User: The target is a Tsi6 domain-containing protein from Gammaproteobacteria, possibly just one domain of it, and the binder is a 64-residue minibinder.

Target sequence: MDRIVKNDKIVQVATDLKKLILEAKIGFPASAESLEQIIPFVDKALSDPLFTPQRLRFDHLFIESELANNKELADLYSKFANLYEGLEA

Starting binder: SERFLKEAFREIRNMRATDGNIDERFEEILRRVVSLAKKPGYSEDHISRVAGILGFLLEEVKAQ

The two are predicted to dock like this:
Amino acid sequence: MDRIVKNDKIVQVATDLKKLILEAKIGFPASAESLEQIIPFVDKALSDPLFTPQRLRFDHLFIESELANNKELADLYSKFANLYEGLEA
Amino acid sequence: SERFLKEAFREIRNMRATDGNIDERFEEILRRVVSLAKKPGYSEDHISRVAGILGFLLEEVKAQ
Repeated sequence: MDRIVKNDKIVQVATDLKKLILEAKIGFPASAESLEQIIPFVDKALSDPLFTPQRLRFDHLFIESELANNKELADLYSKFANLYEGLEA
Repeated sequence: SERFLKEAFREIRNMRATDGNIDERFEEILRRVVSLAKKPGYSEDHISRVAGILGFLLEEVKAQ
């Protein structure tokens, strides 16, 4: 398996992202169910960071919903998604 | 506010595949979105993902 992403890099980003997601579920209750759908992918990266890159399809939440106003979360999700999809060297 | 993102999606959804300048209009929208996203400090990772989604939306419009 050719994993491009370093284990410690995606693990650190996933750790930070999970914290922000859990906080955002409280701060943006209308989005809580959608945010919960991201958590299994974050947990996969935390438990097994040597997985084959796969697509994540949650960008619309950070563009077309109230979550777009949470820039820190949107940026961190985007960093995580690029790592998860193997788009960083 | 992030209203400029919603407006960009709406503008592209309202395009027609038969518009003679559809690609030029798309590039103008993309340039505006990238410029406006940098002002509030969105990351390059986020901006690149937004650009990709706008491009995918354009391909959907062209396929209709």

What is the site like?

Expert: It is mostly helical. The target offers hydrophobic Phe62 and Ile63 among acidic Asp59, Glu64, Asp75 and Glu85, basic Lys71 and Lys79, and polar Ser78 and Asn82. All structures and effects on binding here are computed, not measured. Each trial is compared with the incumbent, the best design so far.

User: What happens with D45G and R49A together?

Expert: Both sit in binder helix 3. Asp45 lies against target Ser78 and Lys79, Arg49 forms salt bridges with target Asp59 and Glu85, and each hydrogen-bonds to target Asn82. The variant ranks lower and is dropped. It has no reliable pose, and this trial cannot separate the mutations.

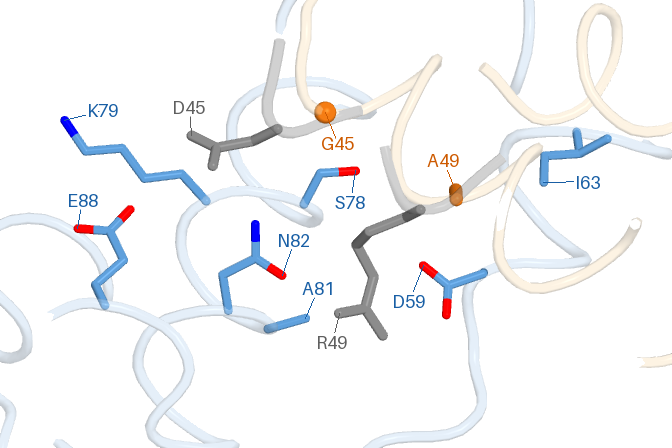
D45G and R49A are overlaid on the earlier pose near target Asp59, Ser78 and Asn82, with old side chains gray, new ones orange and target residues blue. Throughout, dashed lines are the polar contacts of just the one model drawn; the text goes by what most predictions agree on, which may be fewer bonds.

User: And I53Y, where helix 3 touches target Asp59?

Expert: Predicted binding is improved, making this the incumbent. Tyr53 rests against target His60, Ile63 and Glu64 and hydrogen-bonds to Glu64. Binder Ser48 gains a hydrogen bond to target Asn82, while binder Leu5 and Pro40 lose contacts. A ring tipped with a hydroxyl probably suits this partly hydrophobic, partly polar patch.

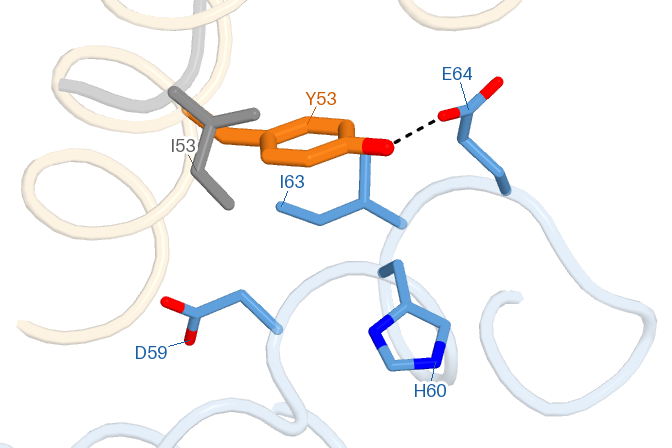
I53Y is shown with target Asp59, His60, Ile63 and Glu64.

User: Glu2, in the binder's opening loop, only grazes target Ala68 and Asn69. What does E2G do?

Expert: It ranks lower, so Glu2 stays. Glycine grazes the same residues, and binder Ser48 loses its hydrogen bond. Added flexibility just before helix 1 may be the cost.

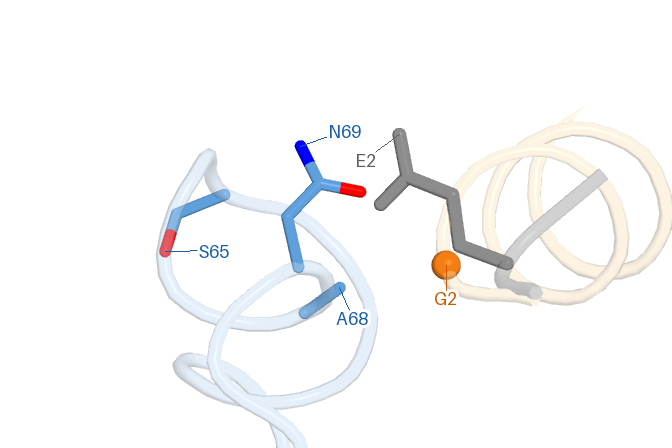
E2G appears beside target Ala68 and Asn69.

User: What about R49L? Besides its polar bonds, binder Arg49 lies along target Asp59, Ser78 and Ala81.

Expert: Predicted affinity is far lower, with no dependable pose, and the incumbent stands. Leucine offers hydrophobic surface but presumably cannot replace arginine's charge pairing and hydrogen bonding.

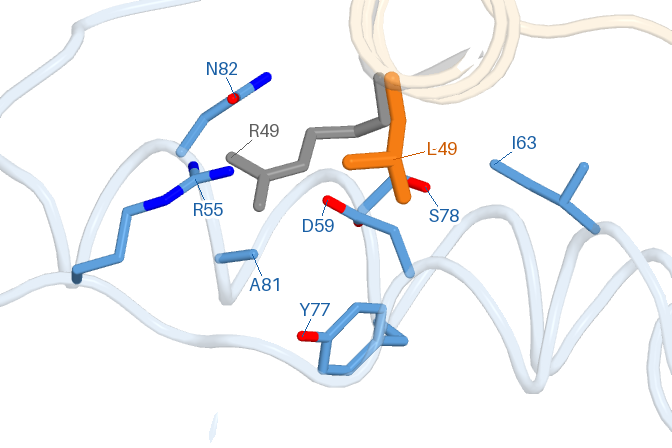
R49L is overlaid on the earlier pose near target Asp59, Ala81 and Asn82.

User: How do S43Y and V50M fare together?

Expert: Ser43, in the binder loop before helix 3, hydrogen-bonds to target Asp75, and Val50 in that helix touches target Ile63. Predicted binding is essentially unchanged, and neither mutation is kept. Tyr43 meets target Lys71 and Asp75, while Met50 stays on Ile63. The pose shifts so that binder Arg25 and Ile29 replace Phe9 and Arg13 at target Ile63 and Glu64, perhaps an even trade.

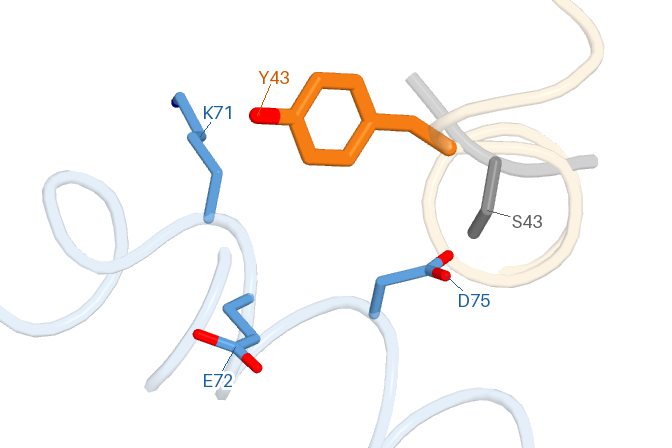
S43Y is shown with target Lys71, Glu72 and Asp75.

User: Binder Asp45 contacts target Ser78, Lys79 and Asn82. What comes of D45I?

Expert: It ranks about level and is set aside. Isoleucine touches target Ser78, Lys79 and Ala89 without bonding to Asn82, which suggests that bond is dispensable.

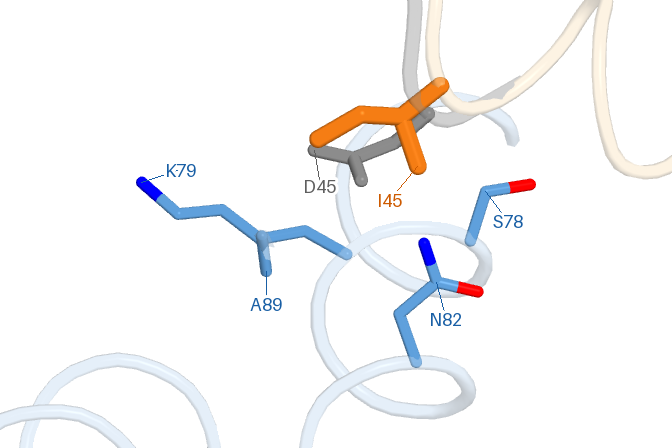
D45I appears among target Ser78, Lys79, Asn82 and Ala89.

User: Pro40, in binder helix 2, now has no stable target contact. What about P40Q?

Expert: It ranks far higher and becomes the incumbent. The Gln40 backbone hydrogen-bonds to target Lys71. Binder His46 gains packing against target Ala74 and Ser78, as does binder Arg49 against target Asn82. Removing proline's constraint may let the backbone settle, so the glutamine side chain itself need not be the reason.

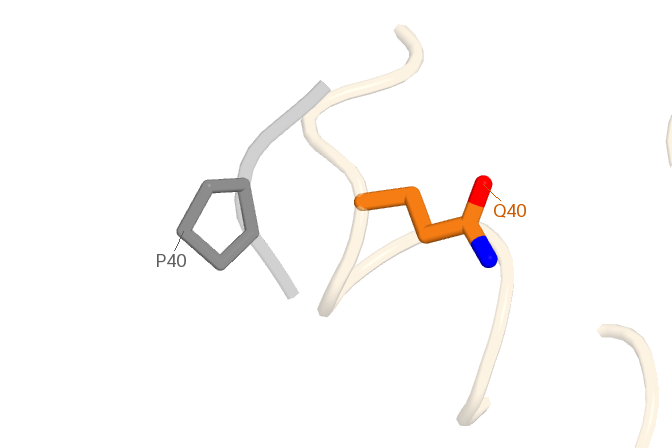
P40Q is shown with the old binder laid onto the new pose.

User: And E24R, at a helix 2 position that also lacks stable target contact?

Expert: Predicted affinity is about the same, so Glu24 remains. Arginine finds no steady partner either, which probably explains why reversing the charge matters little.

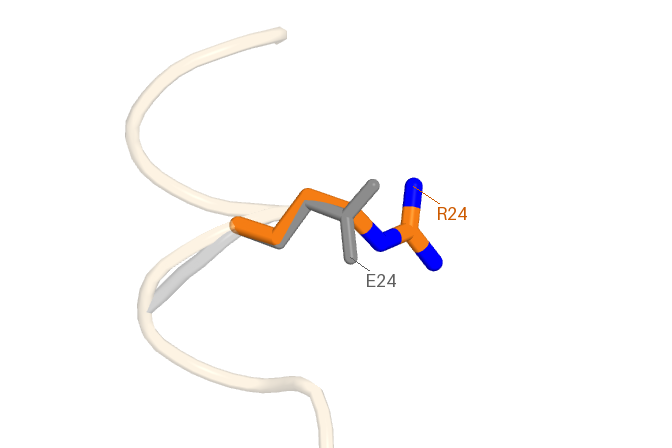
E24R is shown with no target residue near enough to draw.

User: What about G41Y with D45Y? Binder loop residue Gly41 brushes target Asp75, and Asp45 still meets target Ser78, Lys79 and Asn82.

Expert: The pair is far inferior by the score and is discarded. Tyr41 only brushes Asp75, Tyr45 trades the Asn82 bond for contact with target Ala89, and binder Arg49 loses its packing against Asn82. The loop may need glycine's flexibility, or a tyrosine may be too bulky, but neither mutation is isolated.

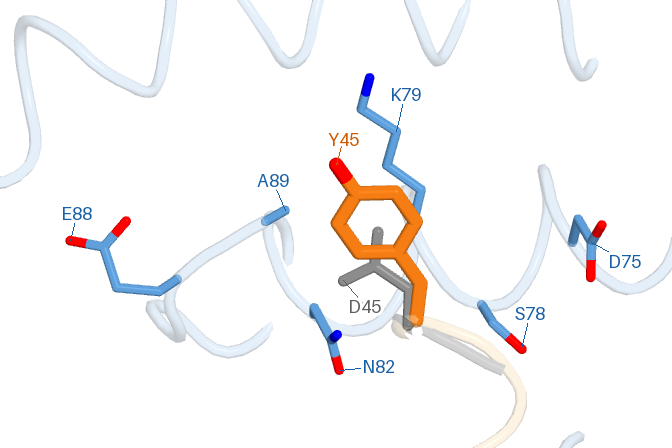
D45Y appears with target Ser78, Lys79, Asn82 and Ala89.

User: Binder Tyr42, in that loop, leans on target Lys71 and hydrogen-bonds to the backbone of target Ala68. How does Y42N do?

Expert: Predicted binding is reduced, and Tyr42 stays. Asparagine only skims target Lys71 and Asp75. Binder Tyr53 gains contact with target Asp59, but binder His46 loses its packing against target Ala74 and Ser78, which may contribute to the drop.

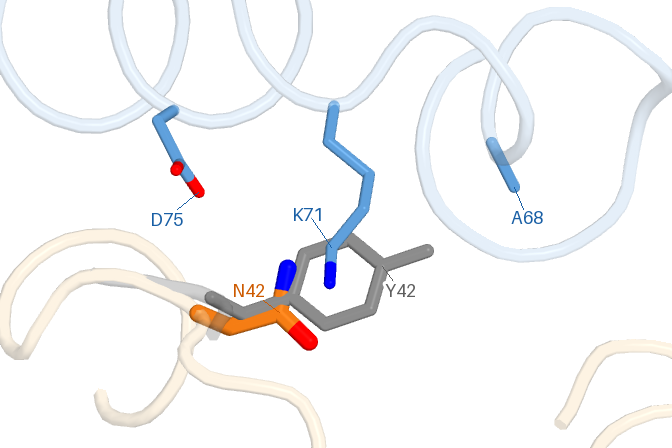
Y42N is shown with target Ala68, Lys71 and Asp75.

User: What does D45P do where the binder's aspartate meets target Ser78, Lys79 and Asn82?

Expert: The ranking hardly moves, and the incumbent holds. Of those contacts, proline keeps only Ser78. It is probably tolerated because the position lies near the start of helix 3.

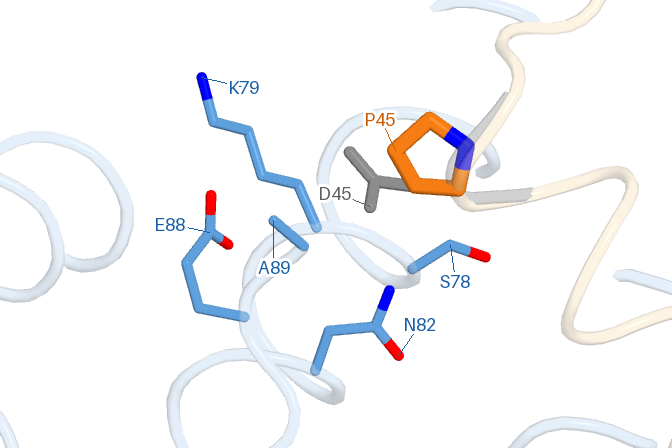
D45P appears beside target Ser78, Lys79 and Asn82.

User: And S1K, where the binder's first residue lightly touches target Asn69?

Expert: It is inferior by the score and is not kept. Lysine touches Asn69 just as lightly, so the contacts do not explain this.

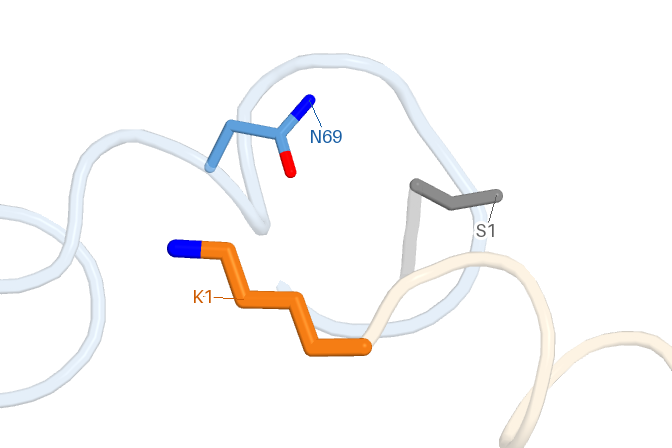
S1K is shown near target Asn69, with the old binder laid onto the new pose.

User: What about R49Y, replacing the binder's partner for target Asp59, Asn82 and Glu85?

Expert: It ranks far lower and cannot be placed with confidence, so Arg49 stays. Tyrosine is large and can hydrogen-bond, so the missing positive charge is a likely cause.

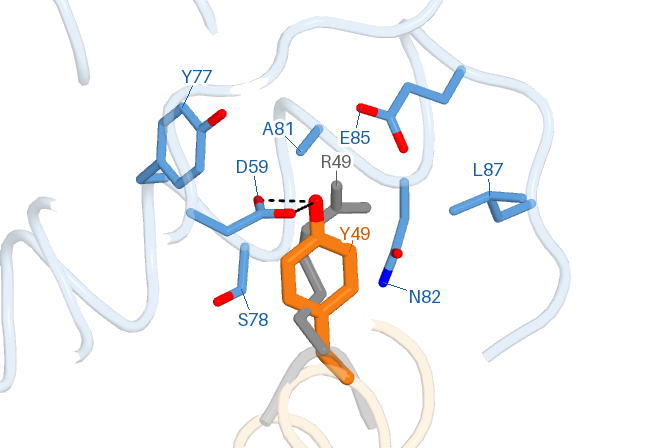
R49Y appears with target Asp59, Asn82 and Glu85.

User: How about Y42E, at the binder tyrosine contacting target Ala68 and Lys71?

Expert: Predicted binding is roughly unchanged, and the incumbent remains. Glutamate loses those contacts and sits near the like charge of target Asp75, while binder Ser43 and His46 also shed contacts. These changes do not explain why it fares better than asparagine, but the ring appears not to be essential.

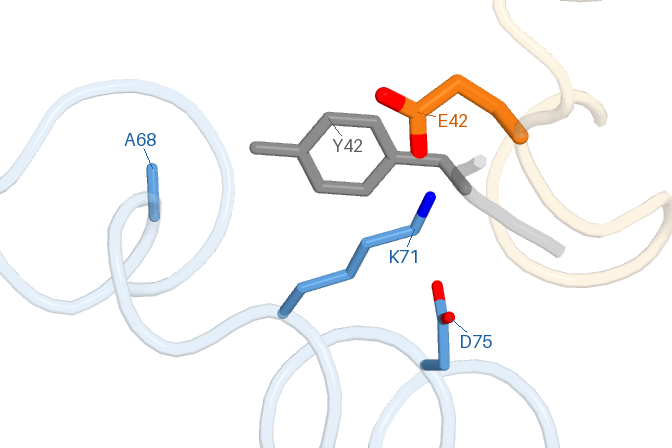
Y42E is shown with target Ala68, Lys71 and Asp75.

User: Binder Glu2 still only grazes target Ala68 and Asn69. What does E2A give?

Expert: Predicted affinity is higher, and E2A joins the incumbent. Ala2 nestles against both residues, and its backbone hydrogen-bonds to Asn69. Binder Lys6 and Tyr53 gain contacts, while Phe9, Arg13 and His46 lose some. Alanine may fit closer than glutamate without glycine's looseness.

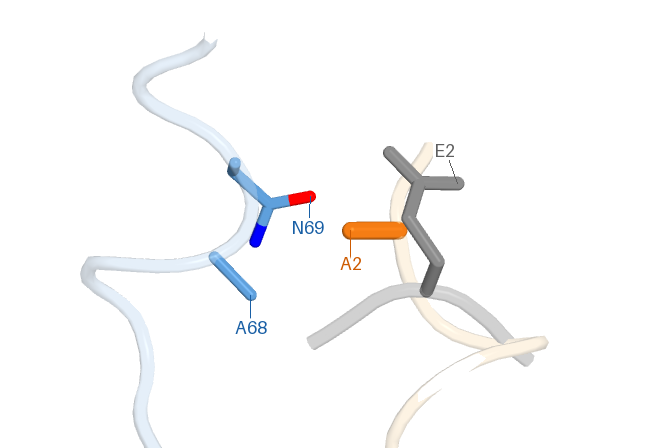
E2A appears beside target Ala68 and Asn69.

User: And D45E? Binder Asp45 contacts target Ser78, Lys79 and Asn82, close to the like charge of target Glu88.

Expert: It ranks about the same and is not adopted in this trial. Glu45 keeps Ser78 and Lys79 and avoids Glu88, but the bond to Asn82 goes, as does binder Arg49's packing there. The effects may cancel.

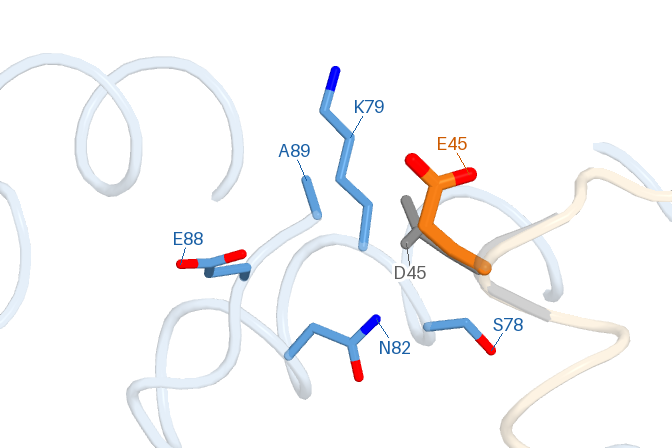
D45E is shown with target Ser78, Lys79, Asn82 and Glu88.

User: What follows from R49E, where the binder's arginine pairs with target Asp59 and Glu85?

Expert: Predicted binding is greatly reduced, no trustworthy pose emerges, and the variant is dropped. Glutamate probably repels the acids that arginine attracts.

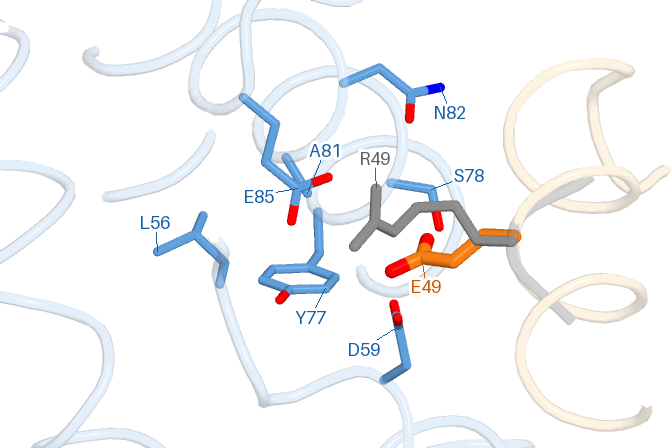
R49E is overlaid on the earlier pose near target Asp59 and Glu85.

User: What about F9A with D45E? Phe9 in binder helix 1 now rests on target Glu64, and Asp45 meets target Ser78, Lys79 and Asn82.

Expert: The pair is superior by the score, and both enter the incumbent. Ala9 still touches Glu64, and Glu45 behaves as before. Binder Lys6 gains a backbone-to-backbone hydrogen bond with target Ile63, binder Arg13 regains its salt bridge to target Glu64, and binder His46 returns to target Phe62. Since D45E alone is neutral on the same background, F9A likely drives the gain, perhaps by letting helix 1 approach more closely.

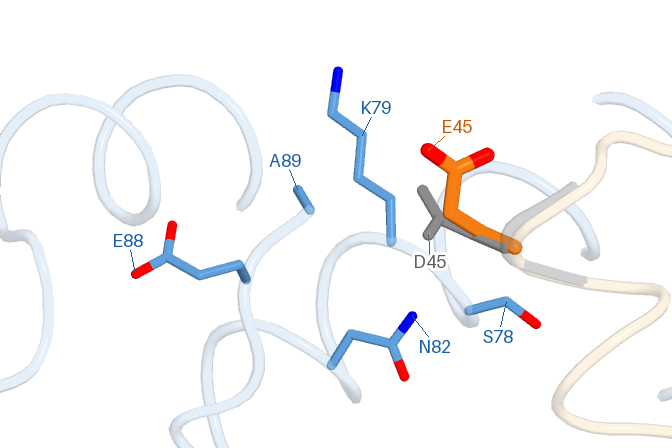
D45E appears among target Ser78, Lys79, Asn82 and Glu88.

User: Binder Glu45 lies against target Ser78 and Lys79. How does E45T compare?

Expert: Predicted affinity is little changed, so Glu45 stays. Threonine keeps only Ser78, and binder His46 exchanges its contact with target Phe62 for a hydrogen bond to the backbone of target Ala74. The position again looks permissive.

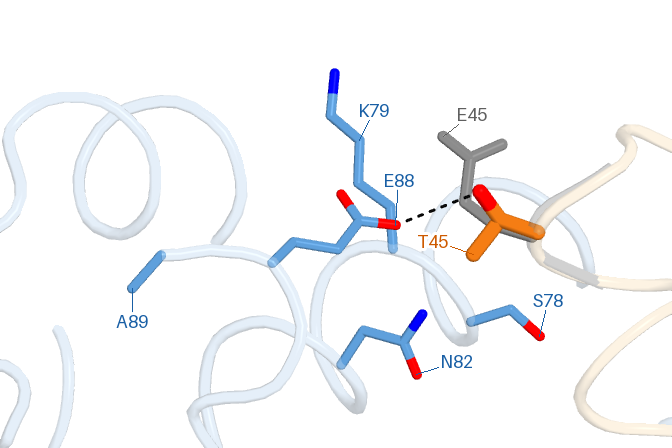
E45T is shown with target Ser78, Lys79 and Asn82.

User: Which design is best overall?

Expert: The one carrying E2A, F9A, P40Q, D45E and I53Y. It ranks far higher than the start, and its interface is predicted with confidence.

Final binder: SARFLKEAAREIRNMRATDGNIDERFEEILRRVVSLAKKQGYSEEHISRVAGYLGFLLEEVKAQ

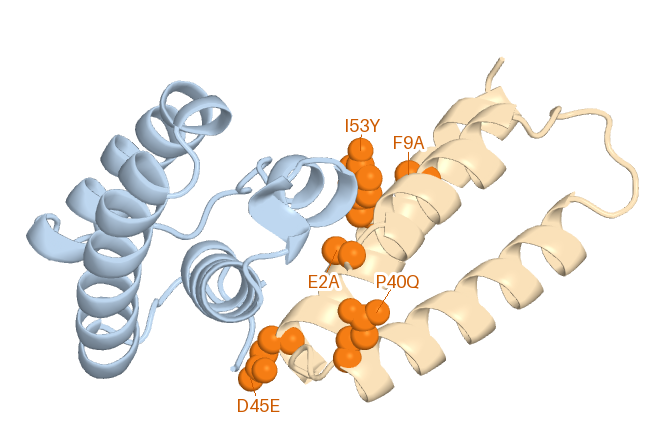
The final complex shows the target in pale blue and the binder in pale orange, with side chains that differ from the start as orange spheres.

User: What does this target want from a binder?

Expert: The predictions favor a helix 3 with positively charged Arg49 reaching target Asp59 and Glu85, and aromatic, hydrogen-bonding Tyr53 across target His60, Ile63 and Glu64. Binder His46 against target Phe62 and Ser78, Ser43 on target Asp75, Leu5 and Val50 on target Ile63, and Lys6 and Arg13 at target Glu64 add support, though none is tested alone.

They also favor small alanines at binder positions 2 and 9, and glutamine over proline at 40, although Gln40 has no steady contact in the final model. Position 42 accepts tyrosine or glutamate, and 45 accepts aspartate, glutamate, isoleucine, proline or threonine.

Above all, the predictions argue against leucine, tyrosine or glutamate in place of binder Arg49, and against tyrosines at 41 and 45 together. Glycine at 2, lysine at 1, asparagine at 42 and the D45G and R49A pair also rank lower.